The binder covers a patch of its target, a bacterial C_GCAxxG_C_C family protein, that consists mostly of loops, with some residues from neighbouring helices. The loops present methionines and valines among several glycines, and the helices add an isoleucine and a few charged side chains.

The target sequence is: MNRSDLGAELKRSHNCCQAVLLAFEDLLPYDRESLLLLGSTFGSGMGGMMGTCGALIGAEMVLGVLSKQTRGMNPTSRKLFQAFEEKCGASRCIDLKGVVTGHMLCSCEDCVRNAIELVDEIL

The binder is a nanobody, and its starting sequence is: QLQLVESGGGLVQAGGSMRLSCAASGSVAGYVTGWHRQAPGKQRELVAAIDGDVTIYDDSVKGRFTISRDNTKNTVYLQMNSLKVEDTAVYYCARFDSNKPDYIYWGQGTQVTVSS

Predicted starting complex, target first:
Amino acid sequence: MNRSDLGAELKRSHNCCQAVLLAFEDLLPYDRESLLLLGSTFGSGMGGMMGTCGALIGAEMVLGVLSKQTRGMNPTSRKLFQAFEEKCGASRCIDLKGVVTGHMLCSCEDCVRNAIELVDEIL
Amino acid sequence: QLQLVESGGGLVQAGGSMRLSCAASGSVAGYVTGWHRQAPGKQRELVAAIDGDVTIYDDSVKGRFTISRDNTKNTVYLQMNSLKVEDTAVYYCARFDSNKPDYIYWGQGTQVTVSS
């Protein structure tokens, strides 16, 4: 199973952020419980759908850890953010899920797939 | 299967008040529930939504409408005050469940008519 498909399957039992983090578990220097805890507050647009998609947040965390750079990451983060918006249609859960418009732009599983694929493309 | 039933609509004079109810056949806790409206010849638009203690409102209704919920009755309310003729529409309750492919559940709608 490729990493993006693994992430989509993990989304069925975890929030979007946890799904992305766990999909990269083999590459990250943290145990599973630590990844679950780190991602635990980024579900459902940070608990109100008004926040950034958890899949994007998880992807940003993975990008930071795997880059091994503690500074100078804003251009790389902007690339990920912009690519996610282009591929999924928005960055906020409320917009992706269509709460305002009544039309979903990107499902949670596809947001996770896309976020994982974009991390792989940038690294 | 989830059922959403709106009630409380009808005819009201401008400046009046009305309360809409959305009764769910299942829990409303843990889900985003919203009210949308559709006036004749217009597209459906968000009026208000509630998710936990967080509420959001369209700018056209802020200060006049209040969304709330009663988890023990699995019911979401829309209190509409200072009604205007432009509030005339069919009002739909919707529940958003991000874990399902067809994740938006719509009620049948209830007509609100505001006369001058």
């Amino acid at each position: 199973m490729n990493r993006s498909d693994l992430g989509a399957e993990l989304k069925r039992s975890h929030n979007c952020c946890q799904a992305v983090l766990l999909a990269f578990e083999d590459l990250l220097p943290y145990d599973r419980e630590s990844l679950l805890l780190l991602g635990s507050t980024f579900g459902s647009g940070m608990g109100g759908m008004m926040g950034t998609c958890g899949a994007l947040i998880g992807a940003e965390m993975v990008l930071g850890v795997l880059s091994k750079q503690t500074r100078g990451m804003n251009p790389t983060s902007r690339k990920l953010f912009q690519a996610f918006e282009e591929k999924c249609g928005a960055s906020r859960c409320i917009d992706l899920k269509g709460v305002v418009t009544g039309h979903m732009l990107c499902s949670c599983e596809d947001c996770v797939r896309n976020a994982i694929e974009l991390v792989d493309e940038i690294l | 299967q989830l059922q959403l039933v709106e009630s409380g609509g009808g005819l009201v004079q401008a400046g009046g008040s009305m309360r809409l109810s959305c009764a769910a056949s299942g829990s409303v806790a843990g889900y985003v529930t919203g009210w949308h409206r559709q006036a004749p010849g217009k597209q459906r638009e968000l009026v208000a939504a509630i998710d936990g203690d967080v509420t959001i409102y369209d700018d056209s209704v802020k200060g006049r409408f209040t969304i709330s919920r009663d988890n023990t009755k699995n019911t979401v309310y829309l209190q509409m005050n200072s009604l205007k003729v432009e509030d005339t529409a069919v009002y739909y309750c919707a529940r958003f469940d991000s874990n399902k492919p067809d994740y938006i559940y719509w009620g049948q709608g209830t007509q609100v008519t505001v006369s001058s």

Residues are numbered sequentially along each chain, with no antibody numbering scheme. All structures and binding outcomes here come from computation, not measurement.

In the starting model, the binder's V32, in CDR1, rests against target M49 and V99. From the framework, H36 forms a hydrogen bond to the backbone of target V99, and L46 lies against target V100. In CDR3, F96 covers target G98 and V99, S98 meets target K97 and C108, N99 forms a hydrogen bond to target K11, and I104 sits on target G102. Each trial is made on the best design so far, called the template, and compared with it. All replacements are in the binder.

Trial 1 makes the replacement A49I in CDR2, and computed binding goes down. The alanine only grazes target V99, and with isoleucine the model cannot place the binder reliably. A bulky, branched side chain may not fit here, though there are no new contacts to confirm this.

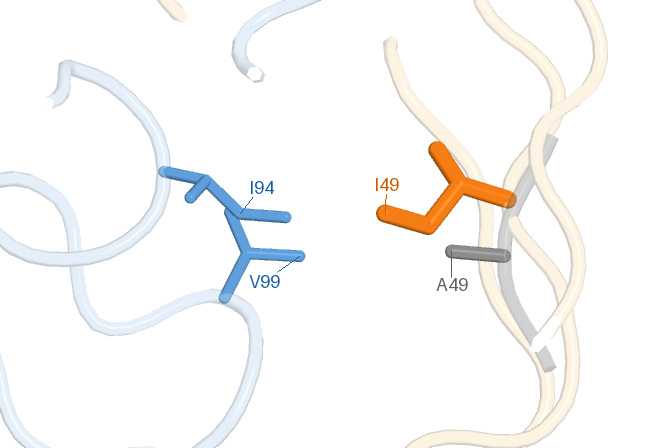
A49I is shown near target I94 and V99, with the old side chain in gray, the new one in orange and target residues in blue. These views use one predicted model apiece and draw its polar contacts as dashes; the description keeps to bonds found in a majority of the models.

Trial 2, Y103F in CDR3, leaves predicted binding about the same. The tyrosine brushes target M104, while phenylalanine makes no lasting contact. The hydroxyl group appears to contribute little, and the template is unchanged.

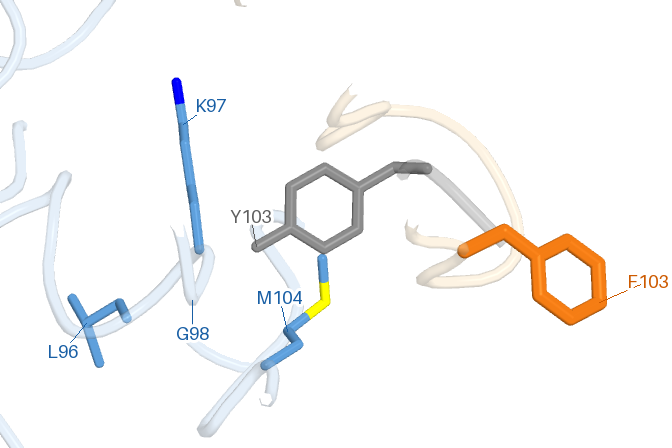
Y103F is shown with target L96, K97, G98 and M104.

In trial 3, the predicted effect of S98Y in CDR3 is neutral. Both side chains lie against target K97 and C108, and the tyrosine variant adds a backbone-to-backbone hydrogen bond with C108. Such a bond does not require an aromatic ring, and the extra bulk brings no evident benefit. Serine stays.

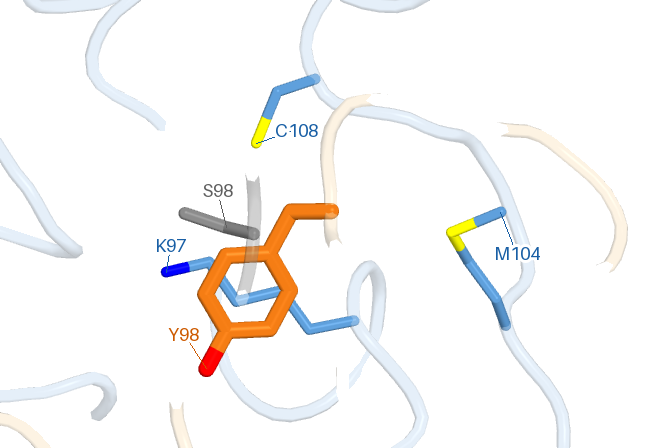
S98Y is shown with target K97, M104 and C108.

Trial 4 combines V32I in CDR1 with D51E in CDR2, and the pair is predicted to strengthen binding. I32 touches the same target residues as the valine, M49 and V99. At position 51, aspartate hardly reaches target M49, whereas glutamate lies against it and forms a hydrogen bond to target S44. Glutamate carries the same charge on a chain one methylene longer, so reach is a plausible explanation, although this trial cannot separate the two replacements. Both enter the template.

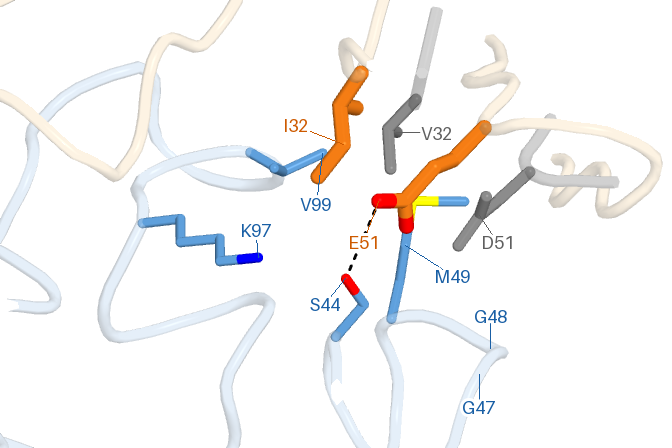
V32I and D51E are shown with target S44, G47, G48, M49, K97 and V99.

Trial 5 introduces I32Y, and computed binding goes down sharply. Isoleucine fits against target M49 and V99, but the tyrosine variant has no dependable bound arrangement. A large ring with a polar tip is probably hard to accommodate beside these nonpolar side chains. The template keeps I32.

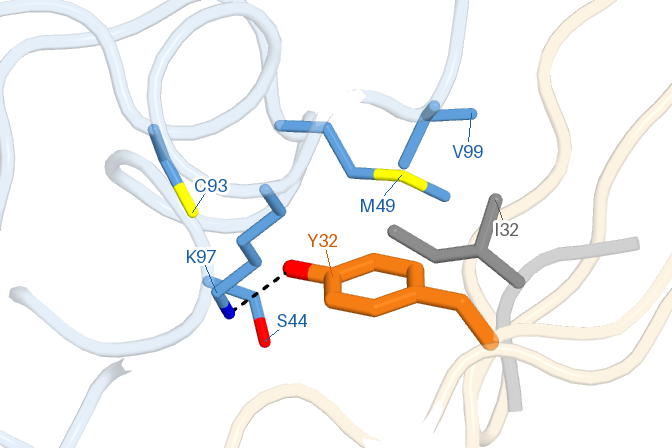
I32Y is shown with target S44, M49, C93, K97 and V99.

With T33M in CDR1, trial 6 leaves computed binding essentially level. Neither threonine nor methionine maintains contact with the target, and the replacement is not taken up in this trial.

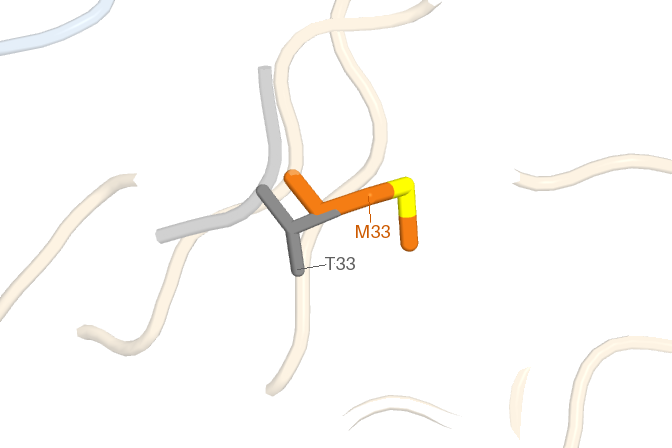
T33M is shown with no target residue close enough to be drawn.

Trial 7 makes the replacement Y103G, and the predicted effect is positive. In this template the tyrosine has no stable target contact, and glycine only skims target M104, so the contacts do little to explain the gain. Removing the ring or freeing the backbone may help CDR3 settle against the target. G103 is carried forward.

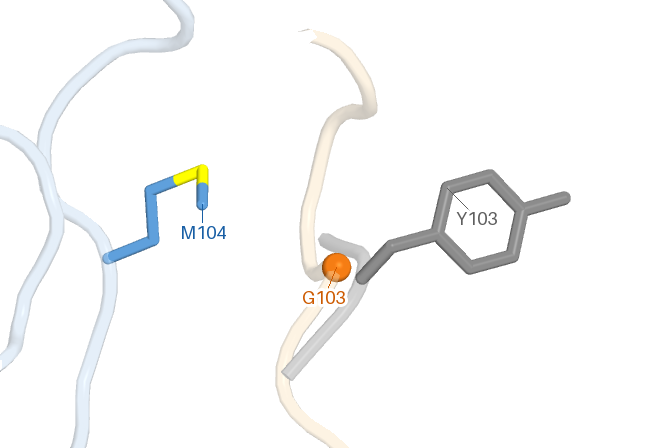
Y103G is shown beside target M104.

Trial 8, I32V, restores the starting residue at position 32, with no appreciable change in predicted binding. Either side chain rests on target M49 and V99. This suggests that D51E supplies most of the gain in trial 4, with the caveat that position 103 has changed in between. The template retains isoleucine.

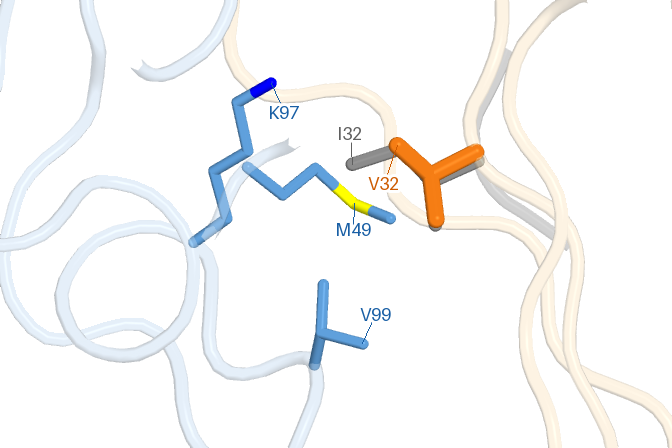
I32V is shown with target M49, K97 and V99.

Trial 9 pairs I50F with I56V, both in CDR2, and computed binding holds about steady. Position 50 has only a glancing contact with target M49 before and after. I56 lies against target M49 and I94, and valine keeps both while adding target M50. Elsewhere, binder L46 loses a contact with target V99. The nonpolar contacts seem to be redistributed without net benefit, and neither replacement is kept.

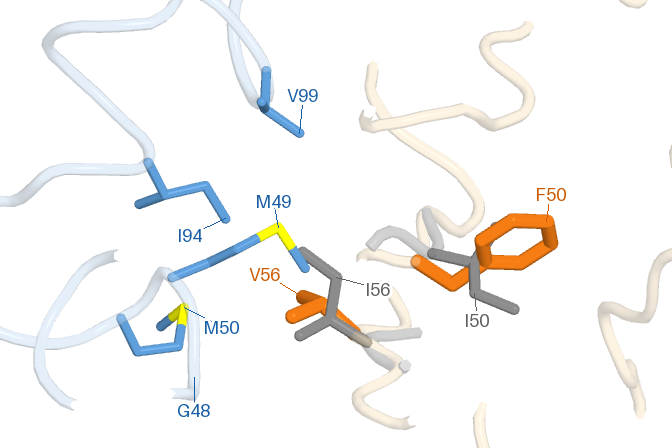
I50F and I56V are shown with target G48, M49, M50, I94 and V99.

In trial 10, F96E and S98Y together in CDR3 are predicted to weaken binding greatly. In the template, F96 covers target G98 and V99, while S98 touches target K97 and shares a backbone hydrogen bond with target C108. The variant cannot be positioned on the target with any confidence. Since S98Y alone is neutral on an earlier template, suspicion falls on F96E. Glycine leaves the target backbone open to a flat ring, whereas a carboxylate there would probably give up water without gaining a good partner. The template stands.

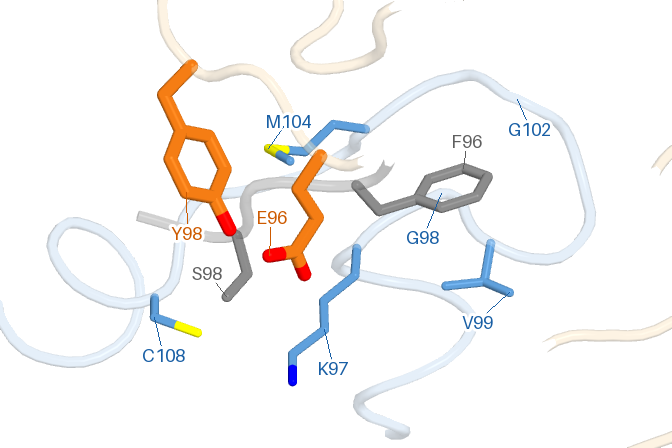
F96E and S98Y are shown with the variant laid onto the template's pose, near target K97, G98, V99, G102, M104 and C108.

Trial 11 makes the replacement F96Y, and the predicted effect is negative. Tyrosine preserves the contacts with target G98 and V99 and adds a hydrogen bond to the V99 backbone, while binder I104 gains a contact with target G98. These additions do not explain the loss. One possibility is that burying the hydroxyl costs more than its hydrogen bond returns, since a polar group must shed water to enter an interface. F96 remains.

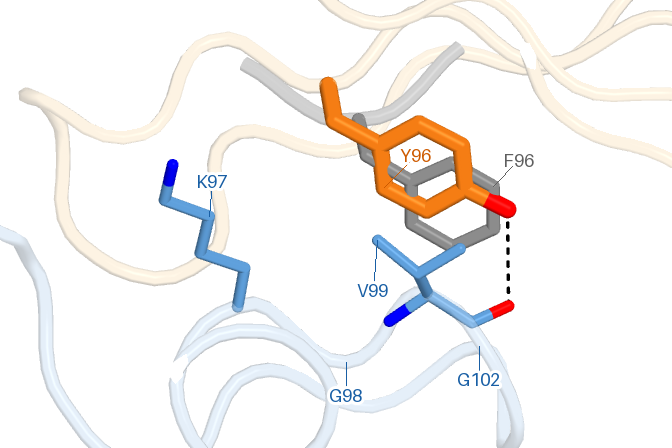
F96Y is shown with target K97, G98, V99 and G102.

Trial 12 combines I56A in CDR2 with G103P in CDR3, and computed binding goes down. Alanine keeps the contact with target M49 but no longer reaches target I94, and proline loses glycine's faint contact with target M104. Binder E51 gains a salt bridge with target K97 but comes away from M49. Binder V54 picks up target G47, and binder I104 loses target H103 and M104. The shorter side chain at 56 and the stiffer backbone at 103 could each loosen the fit, and their effects cannot be separated. Both are set aside.

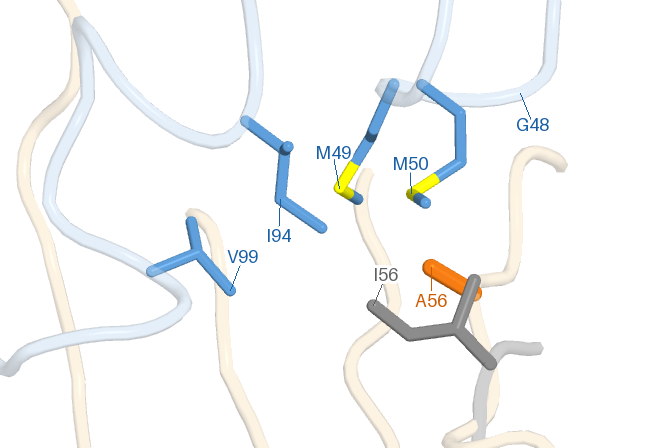
I56A is shown with target G48, M49, M50, I94 and V99.

Trial 13 applies T33M to the current template, and computed binding goes up. Position 33 still has no persistent target contact with either side chain, although binder I104 gains one with target G98. The effect is presumably indirect. The only sequence difference from the neutral trial 6 is glycine in place of tyrosine at 103, so the value of methionine may depend on that background, though variation between predictions could also contribute. M33 joins the template.

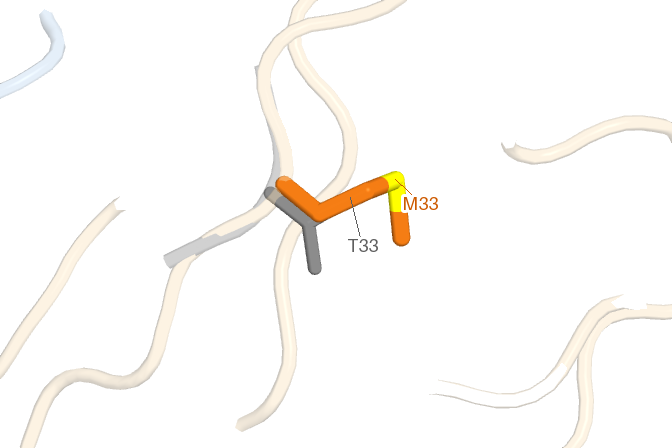
T33M is shown on its own, as no target residue lies near enough to be drawn.

Trial 14, S98D, is predicted to leave binding much as it is. Aspartate keeps serine's contact with target K97 and its backbone hydrogen bond with target C108, and it adds a salt bridge to K97 and packing against C108. Water competes well for charged groups, which may be why the new pairing yields no net gain. The template keeps S98.

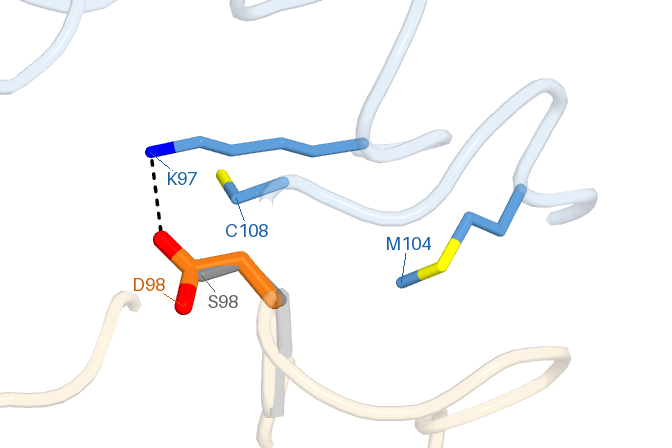
S98D is shown with target K97, M104 and C108.

In trial 15, I32L is predicted to weaken binding. Leucine meets target M49 and V99 just as isoleucine does, so the contacts offer no explanation. Shape may matter: isoleucine and valine both branch at the carbon next to the backbone, while leucine branches one carbon farther out. Leucine is not adopted.

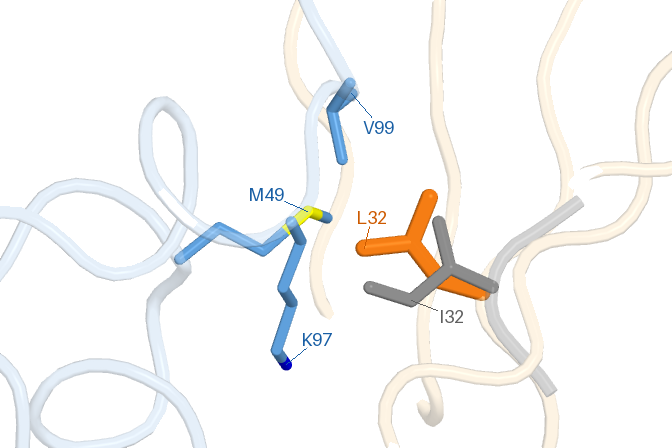
I32L is shown with target M49, K97 and V99.

Trial 16 makes the replacement I32F, with a negative predicted effect. The ring retains the contacts with target M49 and V99 and also reaches target K97. Taken with the valine, leucine and tyrosine variants, this suggests a site that suits a compact side chain branched close to the backbone. I32 stays.

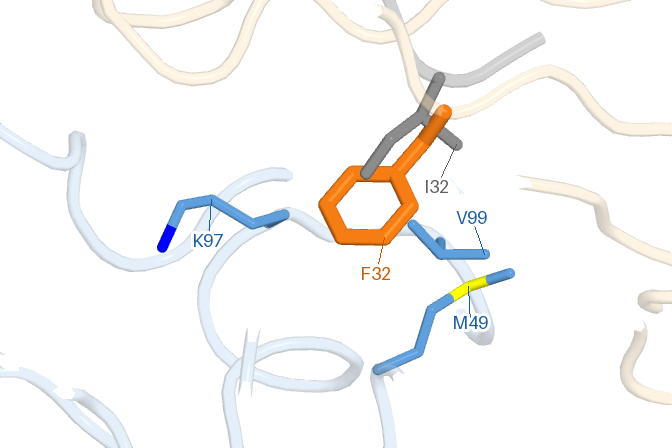
I32F is shown with target M49, K97 and V99.

The best design overall is the template from trial 13, which carries V32I, T33M, D51E and Y103G. Its predicted binding is far stronger than that of the starting design, and its modelled interface is moderately confident.

Its sequence is: QLQLVESGGGLVQAGGSMRLSCAASGSVAGYIMGWHRQAPGKQRELVAAIEGDVTIYDDSVKGRFTISRDNTKNTVYLQMNSLKVEDTAVYYCARFDSNKPDGIYWGQGTQVTVSS

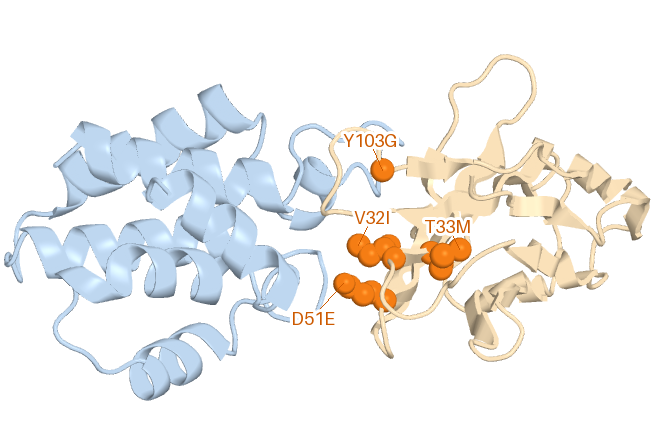
The whole final complex is shown with the target in pale blue, the binder in pale orange and the side chains that differ from the start as orange spheres.

For this target, the predictions favor a binder that fits nonpolar side chains closely around target M49 and V99. Binder position 32 touches both and does best with isoleucine or valine, and position 96 does best with phenylalanine over target G98 and V99. Binder I56 covers target M49, M50 and I94, and valine appears tolerable there. At binder position 51, glutamate has the length to form a hydrogen bond with target S44. Binder position 98 bonds to target C108 through its backbone and accepts serine, tyrosine or aspartate. Glycine at 103 and, in its presence, methionine at 33 are favored despite little or no direct contact.

Several binder residues support the modelled interface but are untested by replacement. H36 and N99 supply hydrogen bonds to target V99 and K11, respectively, L46 covers target V99 and V100, V54 meets target G48, and I104 and W106 lie on the target loop around G102.

The predictions argue against leucine or an aromatic ring at binder position 32, isoleucine at 49, tyrosine and probably a negative charge at 96, and the combination of alanine at 56 with proline at 103. They favor side chains that match the shape and polarity of their site, and an extra hydrogen bond or salt bridge does not by itself raise computed binding.